# Side-chain swaps in a nanobody against a Pseudomonas SHSP domain-containing protein

Target, an SHSP domain-containing protein from Pseudomonas (possibly one domain of it): MFSGPDSDTRLRANTWSTSADGTEGCSSPVRDIRADSTSGNTIRFVAQGADHIPEHLSLIIDIASPSLADDAKREMIKATKRLSVRALGLSIPHKIDESILKGENVQLEMGSGVVTVIRTNRAQGAYQLTLTMQ

Starting nanobody (numbered sequentially, like the target): QVQLQESGGGLVQAGDSLRLSCTTSGSILSVFTMGWFRQAPGEEREFGASISSRGRTNYADSVKGRFTISRDNAKNTVYLQMNSLKAEDTAVYYCAAKNVALSSDFRRPDYWGQGTQVTVSS

Here is the predicted structure of the unmutated complex.
């Protein structure tokens, strides 16, 4: 079972399972970007699918402190590169890095798959970025 | 930020058909479970139909067999074909989207459209 980007990112997913709402997949623990947790910015890995086959691999950062977002975005870029090599066997184009740094939506075809970055705004300037490979 | 825009609502007679459309901002539809909720006057918003990123559909019992949800990712559009309309189908219909990374639980969508009115007269 695919368990995440790699051990350097500390985003190892738990055991593949099906939740009560029918969601089948696995996820890493939520990891604070800063060791002292002062920013509240976090990263996590999620895999979802069906019939024990992963269909979507995602990295998610939650930005509680927008002024400190650069660390989280760079960690997402690092994890994305590791995940892309392990999952797709491909290098991620710079356009994806740029979209993560800008906090903007993008969708890009890569081989037979698609990489998508989605920004979801929250209250008081907070937001989430979700990168999904499928 | 994702934006959803419904279209295709209007006034029709009982027994008629109507097709609703929902378009997403940008070319990003492929990562969403999409669906439709509706809210009749004085009622709570209720689930109508959903379609997963892979095309799996679910319907509320009240519309099963009469409504068909479909998606065209190339056009960033989701459709709700509503056949054999009844007066009780009168409602504001809302497009909704759920990012697949977050869960498959469409009871709590991440994004909502503004709604489009469907009125079915006898």
């Amino acid at each position: 079972m695919f368990s995440g980007p790699d051990s350097d990112t500390r985003l190892r997913a738990n055991t593949w399972s099906t939740s009560a709402d029918g969601t089948e997949g696995c996820s890493s623990p939520v990891r604070d970007i800063r060791a002292d947790s002062t920013s509240g910015n976090t990263i996590r890995f999620v895999a979802q699918g069906a019939d024990h086959i992963p269909e979507h691999l995602s990295l998610i950062i939650d930005i509680a402190s927008p002024s400190l977002a650069d660390d989280a975005k760079r960690e997402m870029i690092k994890a994305t590169k590791r995940l892309s090599v392990r999952a797709l066997g491909l290098s991620i184009p710079h356009k994806i890095d740029e979209s993560i740094l800008k906090g903007e939506n993008v969708q890009l075809e890569m081989g037979s798959g698609v990489v998508t970055v989605i920004r979801t705004n929250r209250a008081q300037g907070a937001y989430q970025l979700t990168l999904t490979m499928q | 930020q994702v934006q959803l825009q419904e279209s295709g609502g209007g006034l029709v007679q009982a027994g008629d058909s109507l097709r609703l459309s929902c378009t997403t901002s940008g070319s990003i539809l492929s990562v969403f479970t999409m669906g439709w909720f509706r809210q009749a006057p004085g009622e709570e918003r209720e689930f109508g139909a959903s379609i997963s990123s892979r095309g799996r559909t679910n319907y509320a019992d009240s519309v099963k067999g009469r409504f068909t949800i479909s998606r065209d990712n190339a056009k960033n559009t989701v459709y709700l074909q509503m056949n054999s309309l009844k007066a009780e189908d009168t409602a504001v219909y809302y497009c909704a989207a759920k990012n697949v990374a977050l869960s498959s639980d469409f009871r709590r969508p991440d994004y909502w459209g503004q709604g489009t009115q469907v009125t079915v007269s006898s």

Every structure and binding outcome here was predicted by computer, not measured.

## 1. Mutant L102A, S104T, Y111R

All three swaps fell in the binder's CDR3. Leu102 had grazed target Arg44, Gln48, Ile60 and Gln128, while Ser104 had hydrogen-bonded to target Thr23. Tyr111 had both bonded to and rested on target Thr120.

The predicted verdict was a large loss, and the starting design remained the current lead. The mutant could not be placed reliably on the target. Removing the tyrosine ring may have contributed, but the three effects could not be separated.

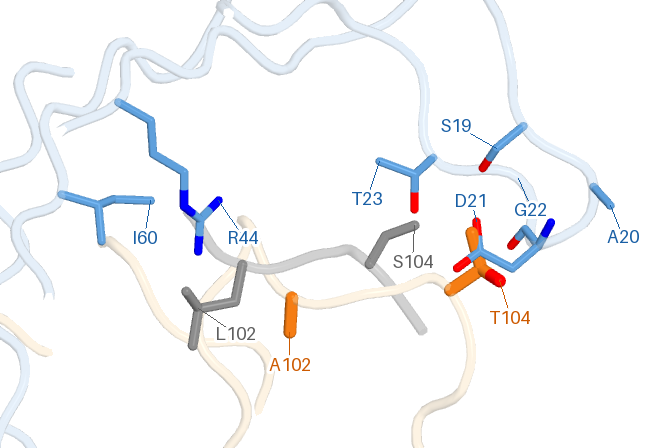
S104T and L102A overlaid on the earlier pose near target Asp21, Thr23, Arg44 and Ile60, with old side chains gray, new ones orange and target residues blue. Dashes in these pictures mark polar contacts in a single prediction; some don't hold up in repeat predictions, and the text doesn't count them.

## 2. Mutant A101P

Binder Ala101, in CDR3, had lain lightly against target strand residues including Gln48, Ser58, Ile60 and Thr130.

Predicted affinity declined steeply from the current lead, and no dependable pose emerged. Proline restricts the backbone and lacks an amide hydrogen, either of which could have kept the loop from settling on these strands.

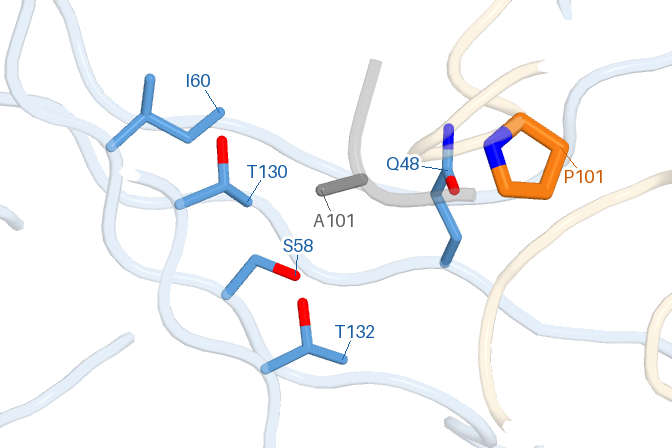
A101P overlaid on the earlier pose near target Gln48, Ser58 and Ile60.

## 3. Mutant N99L

The binder's CDR3 residue Asn99 had only brushed target Ile118 and Thr130.

In short, better binding was predicted, and this mutant became the current lead. Leu99 packed against target Ile118, probably a better neighbor for a hydrocarbon than for a polar amide. The pose also shifted: binder Ser27 came to rest on Ile118, binder Ile28 took over from it in bonding to target Gln107, and binder Gln1 let go of target Asn121.

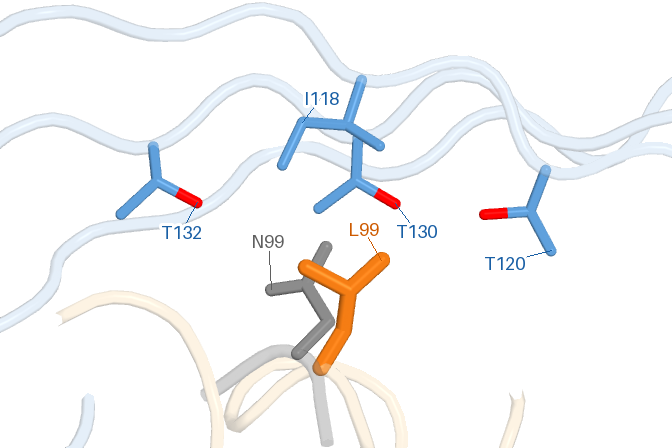
N99L beside target Ile118, Thr120 and Thr130.

## 4. Mutant S53T

In the current lead, the binder's CDR2 residue Ser53 had just reached target His56.

The swap loosened the predicted grip and was dropped. Thr53 did pack against His56, but binder Ser27 lost its contact with target Ile118. The extra methyl may have nudged the binder, buying one contact at the expense of another.

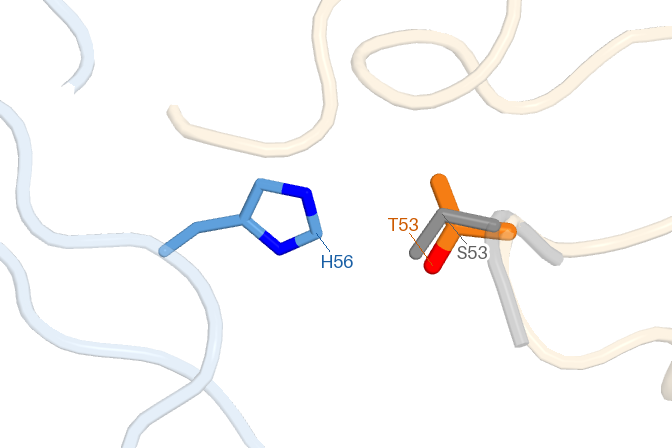
S53T beside target His56.

## 5. Mutant S27G, L99R, A101G

Binder Ser27 (CDR1) and Leu99 had both leaned on target Ile118. Binder Ala101 had rested on target Ile60 and made a backbone hydrogen bond to target Gln48.

With these swaps, binding was expected to fall sharply, and none was kept. No pose could be trusted. The glycines removed packing atoms and arginine brought charge to a nonpolar contact, so any of the three could have hurt.

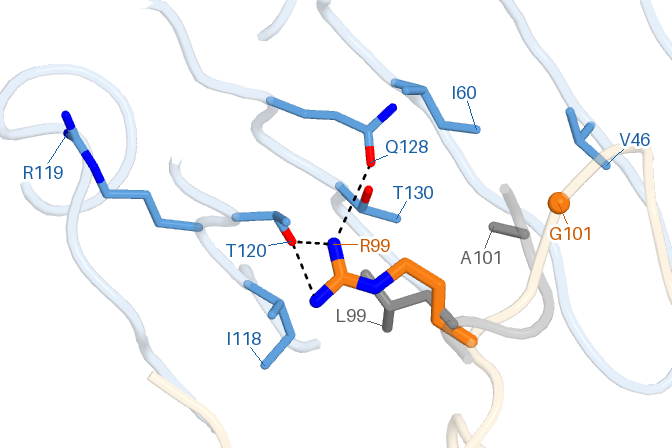
L99R and A101G near target Ile60, Ile118 and Thr130.

## 6. Mutant R56D, L99K, Y111L

Binder Arg56 (CDR2) had hydrogen-bonded to the backbone of target Gly22, and Leu99 had packed on target Ile118. Binder Tyr111 had bonded to target Thr120 and the backbone of Arg119.

The computed verdict was a heavy loss, so the current lead stood. The binding position became uncertain. Plausible causes included the charge reversal at 56, the new charge at 99 and the missing hydroxyl at 111.

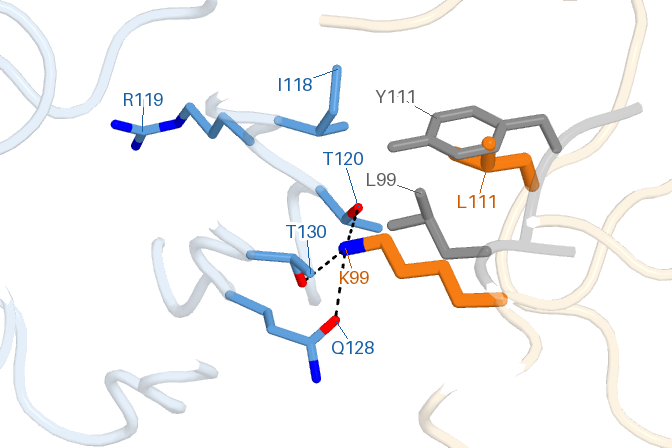
L99K and Y111L near target Ile118, Arg119 and Thr120.

## 7. Mutant F32H

The binder's Phe32, in CDR1, had made only glancing contact with target Ile118.

Modelled affinity fell far below the current lead's, with no credible pose. So light a contact did not explain this. The phenyl ring may have supported the binder's own loops in a way that the smaller, more polar histidine could not.

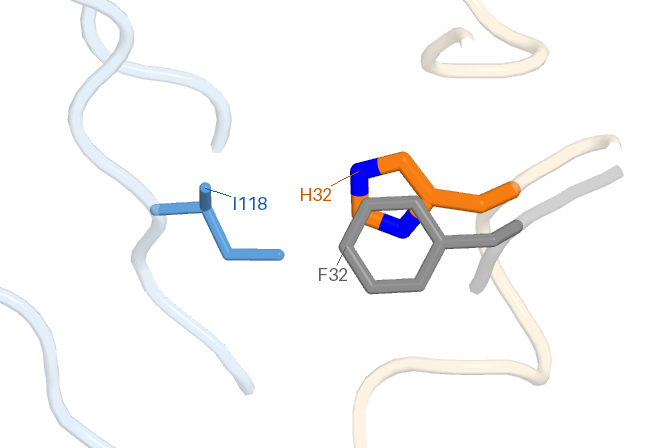
F32H beside target Ile118.

## 8. Mutant D110W

Binder Asp110, in CDR3, had sat at the fringe of target Thr120 and Arg122.

The short version was a prediction of much worse binding, and the swap was discarded. The mutant found no convincing position. Tryptophan removed a negative charge near the target's arginine and may also have been too bulky.

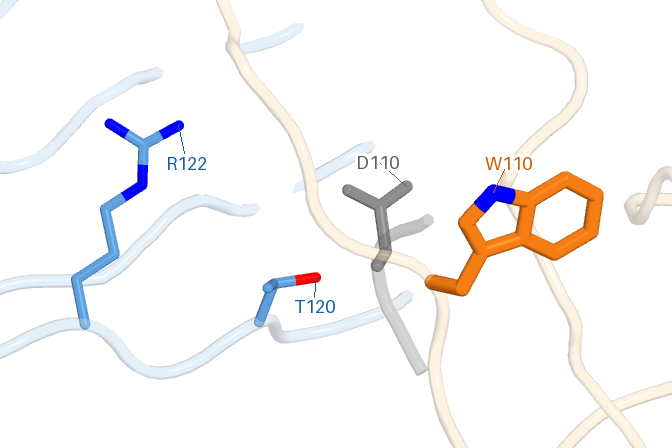
D110W near target Thr120 and Arg122.

## 9. Mutant S27R

Binder Ser27 had nestled against target Ile118.

Arginine weakened the modelled grip, leaving the current lead in place. Arg27 made a backbone hydrogen bond to target Gln107, and binder Gln1 regained target Asn121. However, binder Ile28 moved onto target Ile118 and stopped packing on Gln107, Val114 and Thr116. The long side chain had apparently displaced its neighbor from a useful seat.

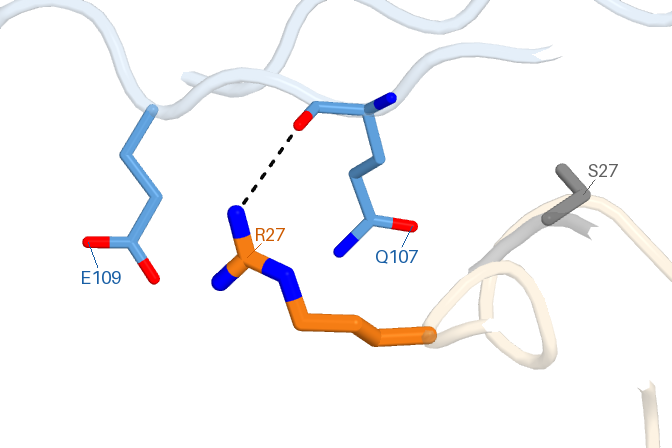
S27R near target Gln107 and Glu109, with the old binder overlaid on the new pose.

## 10. Mutant I28L, L102F, D105E

Binder Ile28 (CDR1) had covered target Gln107, Val114 and Thr116, with a backbone bond to Gln107. In CDR3, Leu102 had packed on target Ile60 and Gln128, while Asp105 had no lasting partner.

Binding was predicted to go down, and the swaps were set aside. In a shifted pose, Leu28 kept only its packing on Gln107, and Glu105 skimmed target Asp21. Phe102 lay against target Thr23 through Cys26, Val46 and Gln48, while binder Val100 lost its backbone bond to Gln48. The ring's broad contact seemingly failed to offset losses elsewhere.

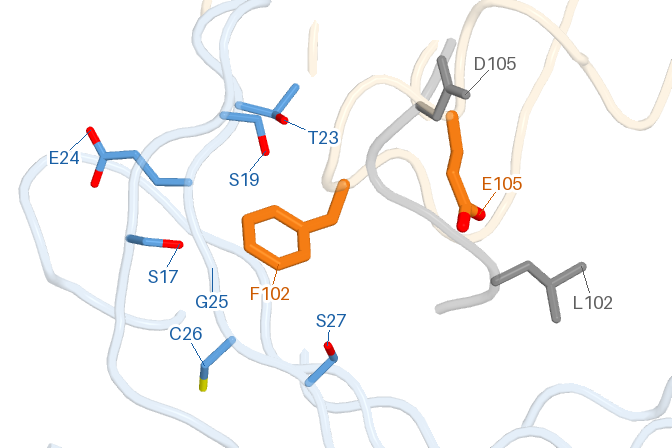
L102F and D105E near target Thr23 through Cys26, with the old binder overlaid on the new pose.

## 11. Mutant V100H

The binder's Val100, in CDR3, had held target Gln48 through a backbone hydrogen bond.

The modelled verdict was a loss, and valine stayed. His100 kept that bond, added another to Gln48, and packed on both Gln48 and target His56. Yet binder Ser27 came off target Ile118. As with S53T, extra bulk near His56 may have disturbed the fit farther away.

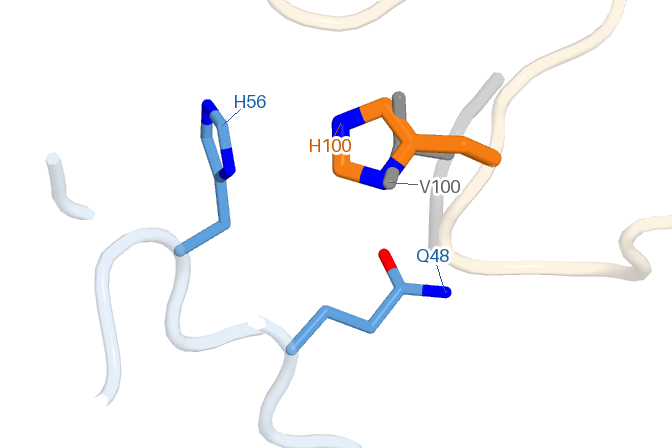
V100H beside target Gln48 and His56.

## 12. Mutant S53L, L99D, S104P

Binder Ser53 had brushed target His56, and Leu99 had rested on target Ile118. Binder Ser104 had hydrogen-bonded to target Asp21 and packed on Thr23.

Computed affinity dropped far below the current lead's, and no reliable pose was found. Each swap was suspect: leucine added bulk, aspartate put charge beside an isoleucine, and proline removed hydrogen-bond donors.

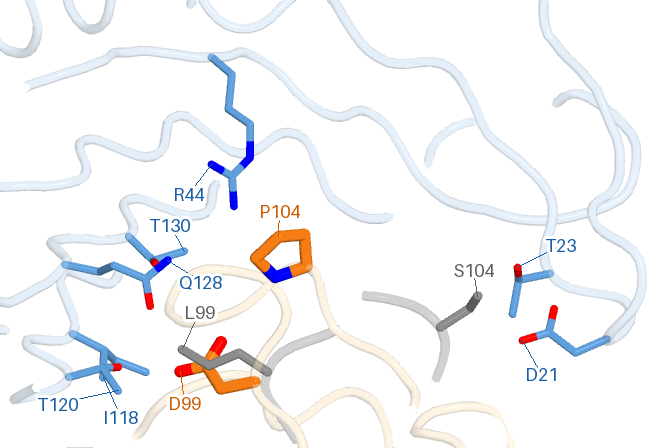
S104P and L99D overlaid on the earlier pose near target Asp21, Thr23 and Ile118.

## 13. Mutant A101L

Binder Ala101 had packed on target Ile60, its backbone bonded to target Gln48.

In brief, the prediction was worse binding, so alanine remained. Leu101 kept both contacts, but the pose moved. Despite some new packing elsewhere, binder Ser27 left target Ile118, and binder Ile28 lost target Val114 and its bond to Gln107. Making room for leucine probably pulled CDR1 out of position.

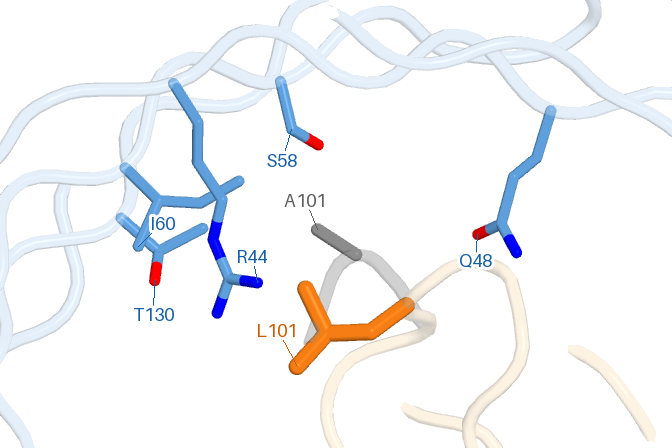
A101L among target Gln48, Ser58, Ile60 and Thr130.

## 14. Mutant R56G, L102F, D105R

Binder Arg56 had bonded to the backbone of target Gly22, and Leu102 had lain on target Ile60 and Gln128. Binder Asp105 had touched nothing consistently.

The predicted grip slackened greatly, and the current lead was unchanged. No pose was dependable. Phe102 had still allowed one in mutant 10, which suggested that the swaps at 56 or 105, or the combination, added to the damage.

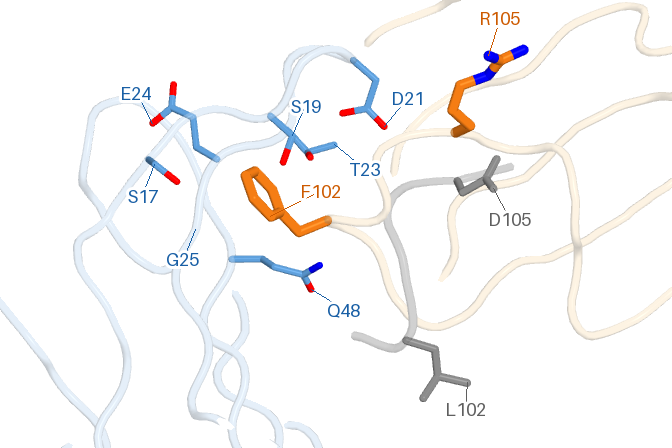
L102F and D105R overlaid on the earlier pose near target Asp21, Thr23 and Gln48.

## 15. Mutant L102N

Binder Leu102 had pressed against target Ile60 and Gln128.

With asparagine there, binding was expected to rise, and this mutant became the current lead, retaining N99L. Asn102 hydrogen-bonded to target Gln128, and binder Ser30 gained a backbone bond to target His56. With target Arg44 also close, this site was largely polar, and a compact amide probably suited it better than a hydrocarbon.

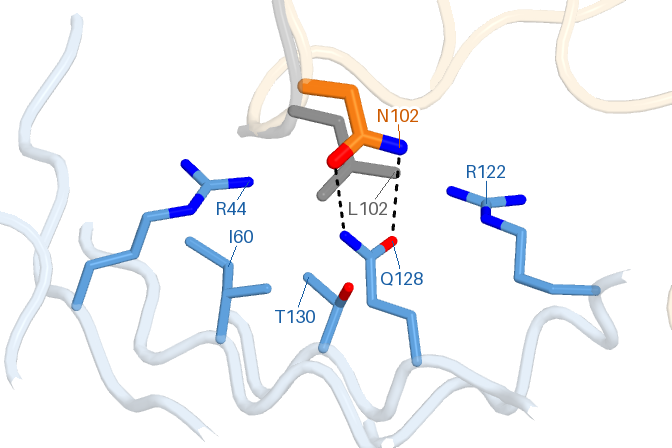
L102N among target Arg44, Ile60 and Gln128.

## 16. Mutant I28T, L99D, D110G

Binder Ile28 had spanned target Gln107, Val114 and Thr116. Binder Leu99 had packed on target Ile118 and Thr130, and binder Asp110 on target Thr120.

The predicted verdict was a severe loss, and nothing was carried forward. The mutant had no trustworthy pose. Two hydrophobic contacts had been made polar and a third side chain deleted, so the cost may well have been shared.

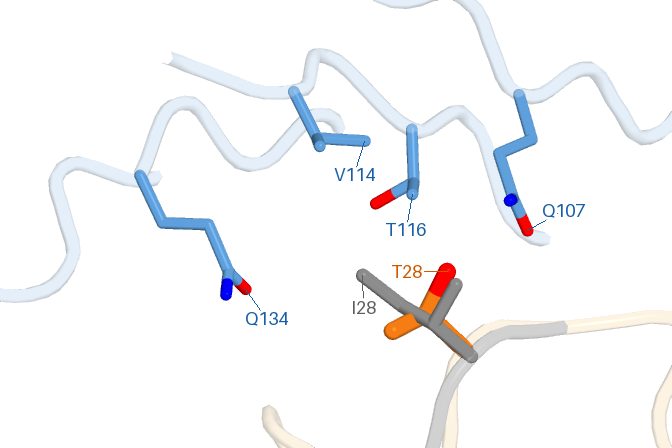
I28T overlaid on the earlier pose near target Gln107, Val114 and Thr116.

## 17. Mutant T33V, S52T, S103G

Binder Thr33 (CDR1) and Ser52 (CDR2) had made no persistent contact with the target. Binder Ser103 (CDR3) had only skimmed target Asp21.

Predicted affinity improved on the current lead, and all three swaps were kept. Val33 and Thr52 still had no steady target partner, and Gly103 stayed at the edge of Asp21, so their contacts did not explain the gain. Loop shape may have changed, but no single swap could be credited.

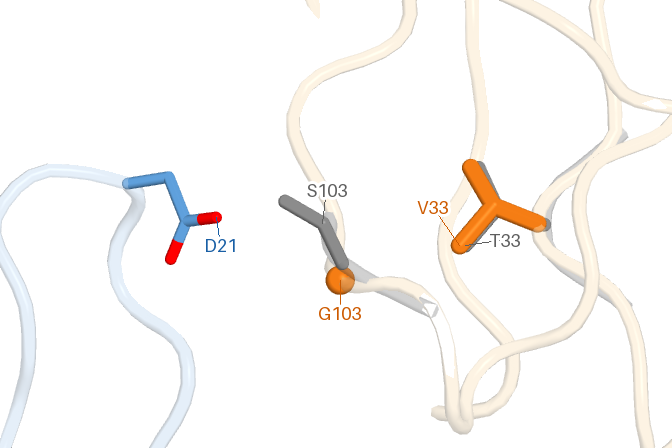
S103G and T33V, with target Asp21.

## The final design and the target's preferences

Mutant 17 was the best overall, carrying T33V, S52T, N99L, L102N and S103G. It was predicted to bind far better than the starting nanobody, with moderate confidence in the modelled interface.

Final sequence: QVQLQESGGGLVQAGDSLRLSCTTSGSILSVFVMGWFRQAPGEEREFGASITSRGRTNYADSVKGRFTISRDNAKNTVYLQMNSLKAEDTAVYYCAAKLVANGSDFRRPDYWGQGTQVTVSS

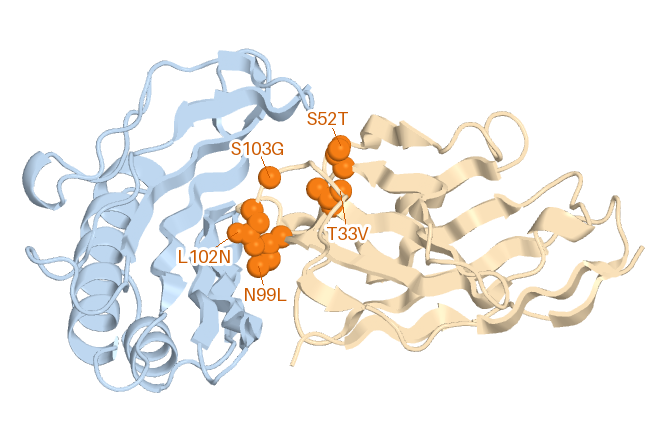
The final complex, with the target pale blue, the binder pale orange and side chains that differ from the start as orange spheres.

The predictions favored hydrophobic side chains on the target's nonpolar strand patch: binder Leu99 on Ile118, and binder Ile28 on Val114 and Thr116. They also favored an amide at binder position 102, where asparagine finally bonded to both target Arg44 and Gln128.

Compact residues were preferred at binder Ser27, Ser53, Val100 and Ala101, facing target Ile118, His56, Gln48 and Ile60 respectively. Around them, binder Arg54 and Asp110 formed salt bridges with target Glu55 and Arg122. Binder Arg56, Ser104 and Tyr111 hydrogen-bonded to target Gly22, Thr23 and Thr120 in turn. Of these five rim residues, only Asp110 was swapped alone.

The predictions argued against extra bulk at the compact positions, proline at 101, histidine at 32 and tryptophan at 110. Charge at 99 also looked unfavorable, though it was only tried alongside other swaps. Above all, they favored swaps that fitted their own site while leaving CDR1 seated on the target.